An exposed methionine, set on a helix among several leucines, marks the binding site on the anti-sigma factor antagonist from Eubacteriales. The binder was an 84-residue minibinder. All structures and binding effects described here were computed, not measured in a laboratory.

Target sequence: MLELQTIVKGTDRMIELIGELDIATVDKFKTSVEEARQGATALILNMEKLSFVDSTGVGGLLNVIKSLKNDNIDVKIRNLSAEVYEVFDLLGLPMLLGREVFEQRE

Starting binder: SSREDLEREAIRIAENIARRRGYSEEEVEKKGKGALALLRIMFENGPDNFDIDPEAKYEGFTEEEREEKEELFREIKKLIEEEQ

Predicted starting complex, target first:
């Protein structure tokens, strides 16, 4: 189960991901990003409440982030738990996406 | 199936890389699971979409960590490309 909430401030967007990003929820996530990116110059993925991600969820995340960067939208991942970061690190995501995507502070 | 063979080989590749680099058997198993996930992502999205930027400056990574991941990505991409 994944819940998504978007906060809009001018041209900035923050999407809160709550629950699990996987094969069952990745399409919902992609749809939410597609809606939120309209008119955006920056988009933050707040993962404070993201509890699980599988390979399909990671693939969707990669596609979304690369698409946002191609449109010159500044994308950041914020509040990633140590558990989920370990999964991302095992997959090499910081090396694939660039360090600038991963914020040191909220 | 051919997909299951690729998945087993990806795990074996990652485990061999990790063992050569001196990881414990517990870590070796974890890295095998990571490689399986990586194979699935590359297979679904095409290996050419997973380029490591040769100009990447990933502060917070040791040179050894970078070399490990580069080797893994290269070997998994090669595995997929040889099986087309």
């Amino acid at each position: 189960m994944l819940e998504l909430q978007t906060i809009v401030k001018g041209t900035d967007r923050m999407i809160e991901l709550i629950g699990e990003l996987d094969i069952a929820t990745v399409d919902k996530f992609k749809t939410s990003v597609e809606e939120a990116r309209q008119g955006a110059t920056a988009l933050i993925l707040n993962m404070e409440k993201l509890s699980f991600v599988d390979s399909t969820g990671v693939g969707g995340l990669l596609n979304v982030i690369k698409s946002l960067k191609n449109d010159n939208i500044d994308v950041k991942i914020r509040n990633l738990s140590a558990e989920v970061y370990e999964v991302f690190d095992l997959l090499g995501l910081p090396m694939l996406l660039g360090r600038e995507v991963f914020e040191q502070r909220e | 199936s051919s997909r299951e063979d690729l998945e087993r080989e990806a795990i074996r590749i990652a485990e061999n890389i990790a063992r050569r680099r001196g990881y414990s058997e517990e870590e070796v198993e974890k890295k095998g699971k990571g490689a399986l996930a990586l194979l699935r992502i590359m297979f679904e999205n095409g290996p050419d979409n997973f380029d490591i930027d040769p100009e990447a400056k990933y502060e917070g990574f040791t040179e050894e960590e970078r070399e490990e991941k580069e080797e893994l990505f290269r070997e998994i991409k090669k595995l997929i490309e040889e099986e087309q």

At the outset, binder Tyr58, Phe61 and Arg66 gathered around that methionine, target Met95, while the binder's second helix lay against target Ser55, Val58 and Leu91. Each step was compared with the baseline, the best design up to that point.

## Step 1: Helices and loop

Together, p.Arg40Met, p.Glu44Lys, p.Phe61Trp and p.Arg66Met were predicted to diminish binding. Binder Arg40 had rested on target Ser55, Glu44 had grazed target Thr56, and Phe61 and Arg66 had met target Met95. The variant had no reliable placement, and no single mutation could be blamed.

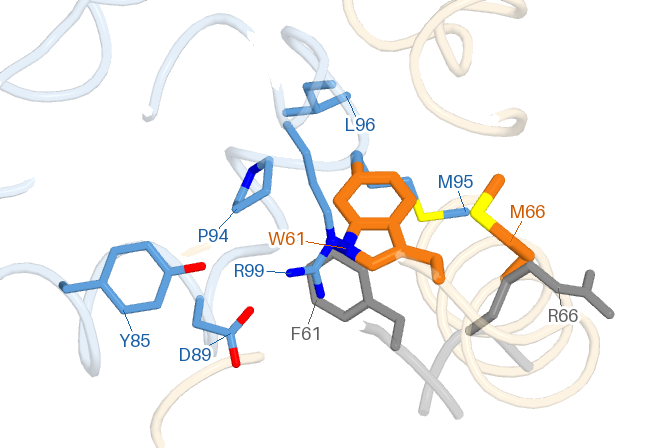
Binder p.Phe61Trp and p.Arg66Met near target Pro94 and Met95, with old side chains gray, new ones orange and target residues blue. Each close-up shows one of several predicted models, with close polar atoms joined by dashes; a bond that most other predictions lack is treated as absent in the text.

## Step 2: Position 37

With p.Ala37Met, computed binding went up sharply. The small alanine on the binder's second helix had hardly reached target Ser55 and Leu91, whereas methionine lay against Asp54, Ser55, Val87 and Leu91. Its flexible, nonpolar chain probably filled vacant space. Binder Asn49 also gained contacts with target Leu62, Asn63 and Lys66. The mutation entered the baseline.

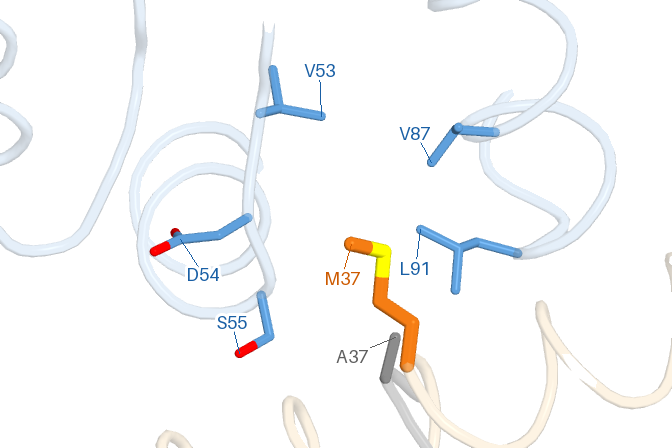
Binder p.Ala37Met with target Asp54, Ser55, Val87 and Leu91.

## Step 3: Position 65

The mutation p.Glu65Asn was predicted to be very damaging. Glutamate on the binder's third helix had only brushed target Met95, and asparagine made no lasting contact. Binder Asn49 lost its recent gains, but the local contacts did not explain so large an effect.

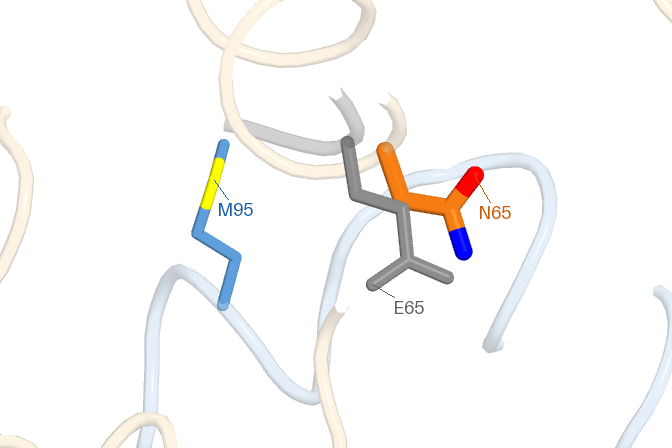
Binder p.Glu65Asn near target Met95.

## Step 4: Second helix and loop

Combining p.Met37Tyr, p.Ile41Trp, p.Phe50Asn and p.Ile52Phe made the modelled interaction much weaker, with no dependable binding arrangement. Binder Met37 and Ile41 had covered target Leu91, Phe50 had met target Leu62 and Leu96, and Ile52 had skimmed target Met95. Crowding by larger rings or the lost nonpolar surface at position 50 could have contributed.

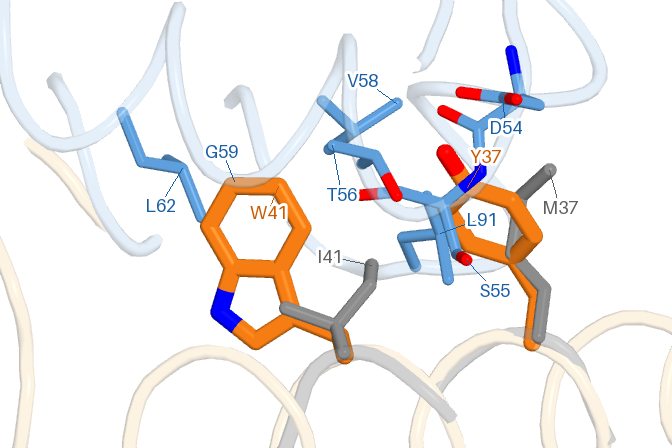
Binder p.Met37Tyr and p.Ile41Trp, laid onto the earlier design's pose, near target Ser55, Val58 and Leu91.

## Step 5: Position 69

The mutation p.Lys69Met was predicted to boost binding. Lysine on the binder's third helix had hydrogen-bonded to the backbone of target Leu90 and leaned on Gly92 and Met95. Methionine kept only the latter contacts, suggesting that an uncharged chain suited this greasy patch better. It was carried forward, although binder Asn49 slipped off target Leu62.

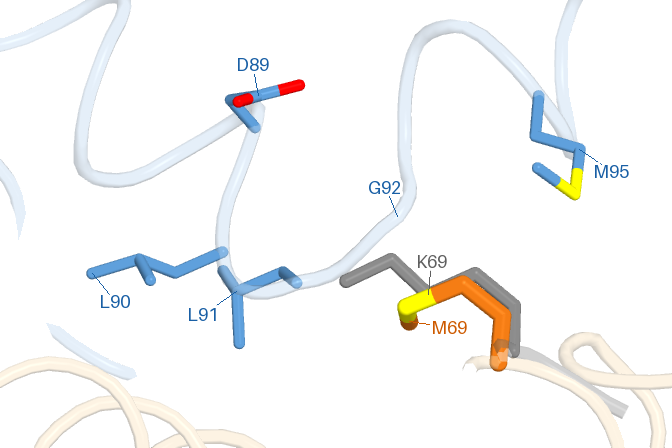
Binder p.Lys69Met with target Leu90, Gly92 and Met95.

## Step 6: Position 37

Computed binding went down steeply with p.Met37Lys, and the binder could not be placed with confidence. Lysine resembles methionine in length, but burying its charge against target Val87 and Leu91 was probably costly, even with Asp54 nearby.

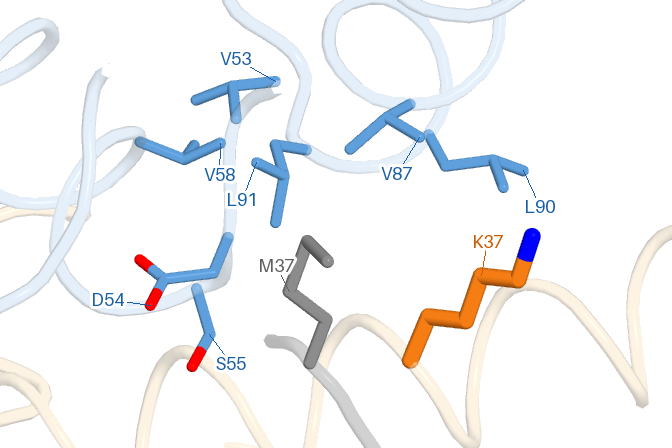
Binder p.Met37Lys with target Asp54, Val87 and Leu91.

## Step 7: Position 45

Alone, p.Asn45Leu was predicted to be very harmful. Asparagine on the binder's second helix had only lightly touched target Gly59 and Asn63, yet the leucine variant had no trustworthy placement. Those faint contacts offered no explanation.

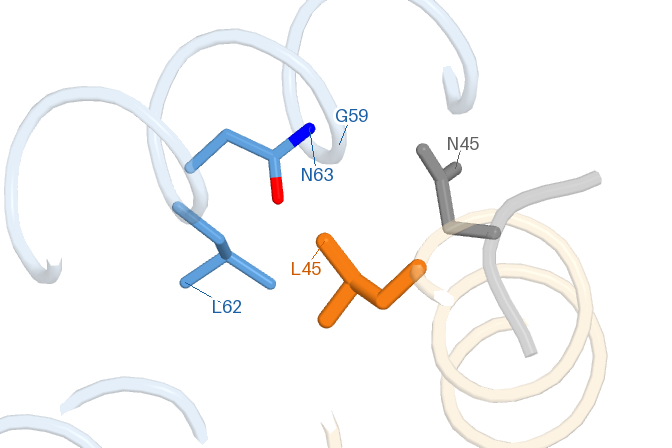
Binder p.Asn45Leu near target Gly59, Leu62 and Asn63.

## Step 8: Position 73

The mutation p.Phe73Tyr was predicted to be tolerated, with little change. On the binder's third helix, phenylalanine's contact with target Leu96 gave way to a hydrogen bond from tyrosine to the target Leu91 backbone, apparently an even trade. Binder Met37 gained target Val53, while binder Lys30 fitted less closely against target Glu86. The baseline was unchanged.

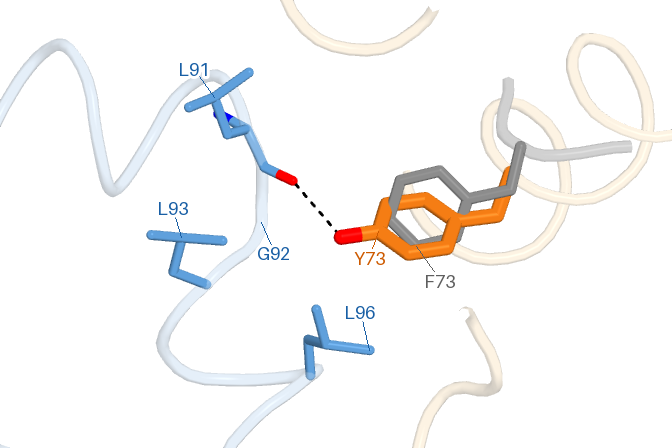
Binder p.Phe73Tyr with target Leu91 and Leu96.

## Step 9: Second helix and loop

The set p.Lys30Pro, p.Arg40Ala, p.Glu44Ala and p.Phe61Tyr was predicted to diminish binding greatly, leaving the complex uncertain. It removed the side chains behind binder Lys30's salt bridge to target Glu86, Arg40's light touch on target Ser55 and Glu44's hydrogen bond to target Thr56. It also added a hydroxyl near target Met95. Proline may have distorted the helix, but the effects could not be separated.

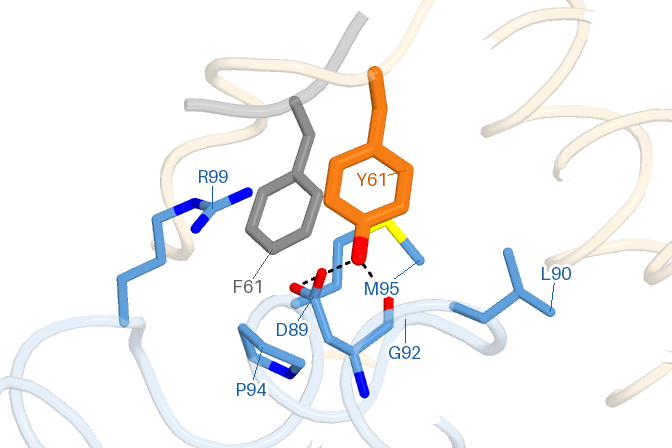
Binder p.Phe61Tyr near target Pro94, Met95 and Arg99.

## Step 10: Position 58

With p.Tyr58Pro, the modelled interaction got weaker. Tyrosine in the binder's loop had rested on target Met95, whereas proline made no persistent contact. Losing the ring probably uncovered part of the methionine, and proline may also have constrained the loop.

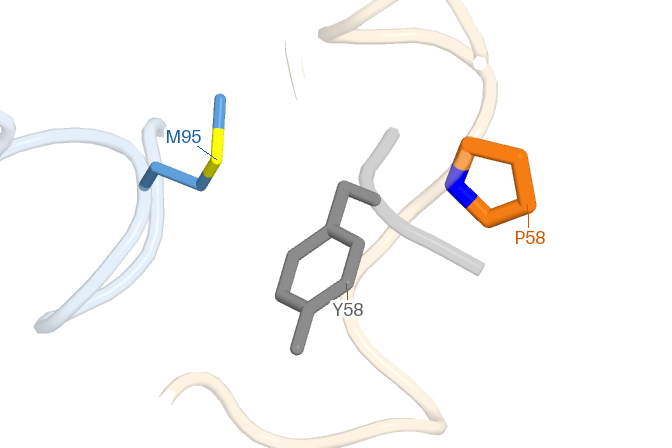
Binder p.Tyr58Pro near target Met95.

## Step 11: Position 61

The mutation p.Phe61Asp was predicted to be severely damaging. The binder's loop phenylalanine had lain across target Pro94, Met95 and Arg99. Aspartate formed a salt bridge with Arg99 but gave up that packing, and binder Lys30 loosened against target Glu86. An exposed ion pair seemed a poor substitute for broad nonpolar contact.

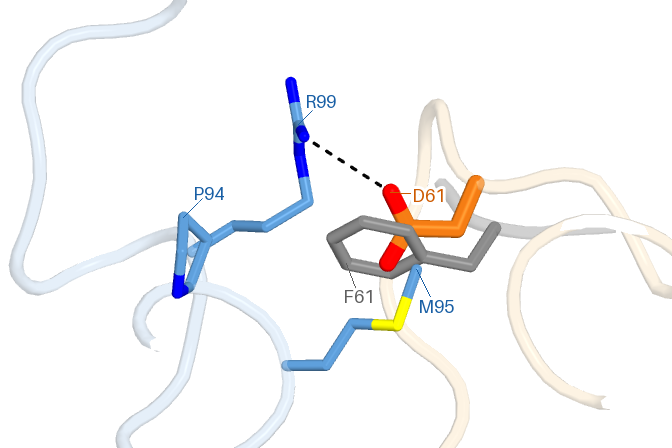
Binder p.Phe61Asp with target Pro94, Met95 and Arg99.

## Step 12: Position 38

Computed binding went down markedly with p.Leu38Ala, and no convincing complex emerged. Leucine on the binder's second helix had pressed against target Leu91. Shortening it probably left a gap there or weakened the binder's own core.

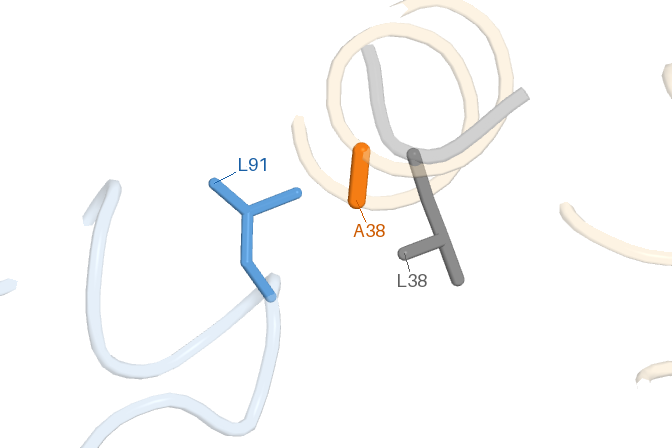
Binder p.Leu38Ala, laid onto the earlier design's pose, near target Leu91.

## Step 13: Helices and loop

Jointly, p.Asn45Leu, p.Asp51Glu, p.Ile52Leu and p.Phe73Tyr were predicted to be advantageous. Binder Leu45 settled on target Gly59 and Leu62, and binder Leu52 extended isoleucine's contact with target Met95 to Leu96. Binder Glu51, like aspartate, only grazed target Leu96, while Tyr73 again bonded to the target Leu91 backbone. Binder Glu59 gained a backbone hydrogen bond to target Arg99, and binder Glu44 lost its bond to target Thr56.

All four mutations joined the baseline, with none individually credited. Since Leu45 alone had been predicted to be very harmful, its effect apparently depended on the accompanying changes.

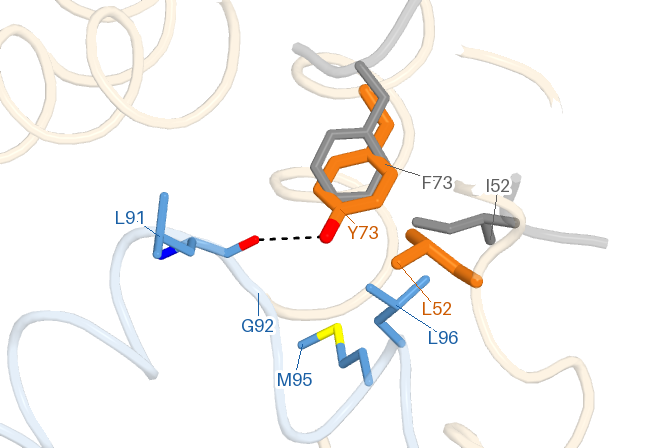
Binder p.Phe73Tyr and p.Ile52Leu with target Leu91, Met95 and Leu96.

## Step 14: Position 37

The mutation p.Met37Tyr was predicted to diminish binding. Tyrosine kept methionine's contacts with target Asp54, Ser55, Val87 and Leu91, and traded packing on Val53 for a hydrogen bond to its backbone. Binder Glu44 regained target Thr56, and the bond to target Arg99 passed from binder Glu59 to Gly60. These contacts did not explain the decline, though a rigid ring may have fitted less comfortably.

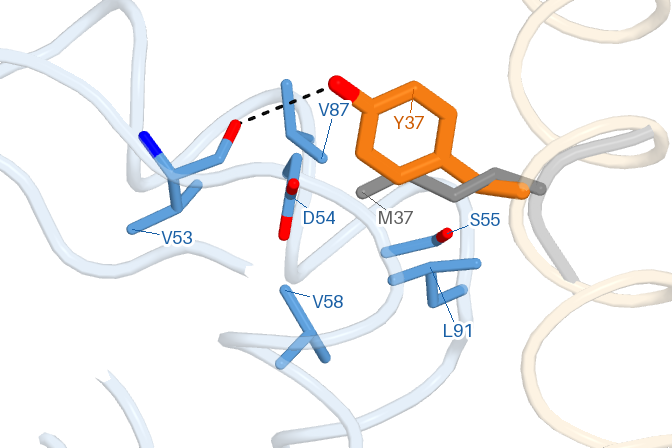
Binder p.Met37Tyr with target Val53, Val87 and Leu91.

## Step 15: Position 49

The mutation p.Asn49Glu was predicted to be harmless but brought no clear gain. In the binder's loop, a hydrogen bond to target Lys66 became a salt bridge, which surrounding water may have screened. The baseline kept asparagine.

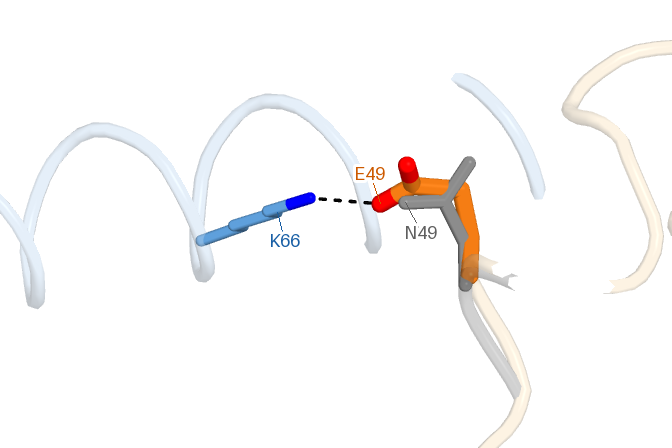
Binder p.Asn49Glu with target Lys66.

## Step 16: Second and third helices

With p.Lys30Asn, p.Arg40Gln, p.Ile41Leu and p.Tyr73Met, the modelled interaction got far weaker, and the binder's position became uncertain. Binder Lys30 had paired with target Glu86, Arg40 and Ile41 had shared target Ser55, and Tyr73 had bonded to target Leu91. Lost charge, altered branching or the missing hydroxyl could each have mattered.

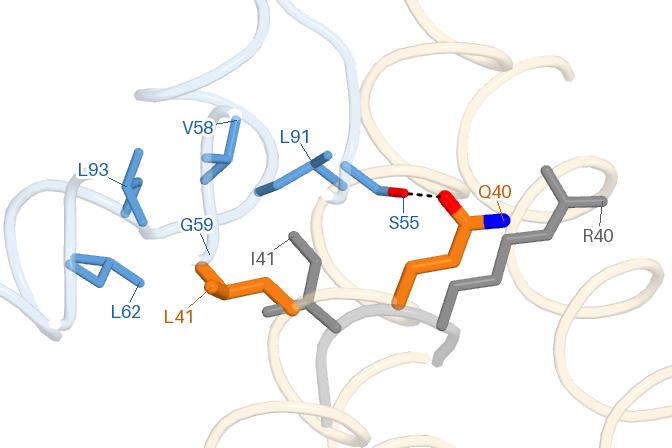
Binder p.Ile41Leu and p.Arg40Gln near target Ser55, Val58 and Leu91.

## What the target favors

The best design came from step 13 and carried p.Ala37Met, p.Asn45Leu, p.Asp51Glu, p.Ile52Leu, p.Lys69Met and p.Phe73Tyr. It had a confidently modelled interface and was predicted to bind far better than the start.

Final binder: SSREDLEREAIRIAENIARRRGYSEEEVEKKGKGALMLLRIMFELGPDNFELDPEAKYEGFTEEEREEMEELYREIKKLIEEEQ

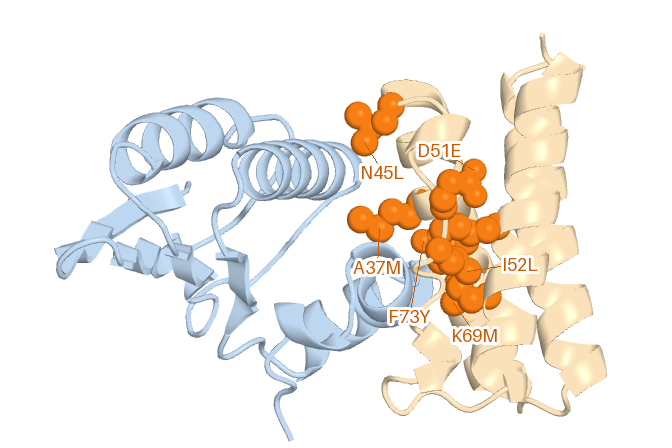
The final complex, with the target pale blue, the binder pale orange and side chains that differ from the start as orange spheres.

The predictions favored nonpolar coverage of two patches. Around target Val87 and Leu91, they preferred flexible methionine at binder position 37 and leucine at 38, with Ile41 alongside. Around target Pro94 and Met95, they preferred aromatic rings at binder positions 58 and 61 and methionine at 69. Binder Leu45, Phe50 and Leu52 extended this coverage over target Leu62 and Leu96, although Leu45 was accepted only with its companion mutations.

Binder Lys30 paired with target Glu86 but was never tested alone. Position 49 accepted asparagine or glutamate, and position 73 either phenylalanine or tyrosine. The predictions disfavored lysine or tyrosine at 37, alanine at 38, proline at 58, aspartate at 61 and, for unclear reasons, asparagine at 65. No single mutation that added a hydrogen bond or salt bridge in place of packing improved computed binding.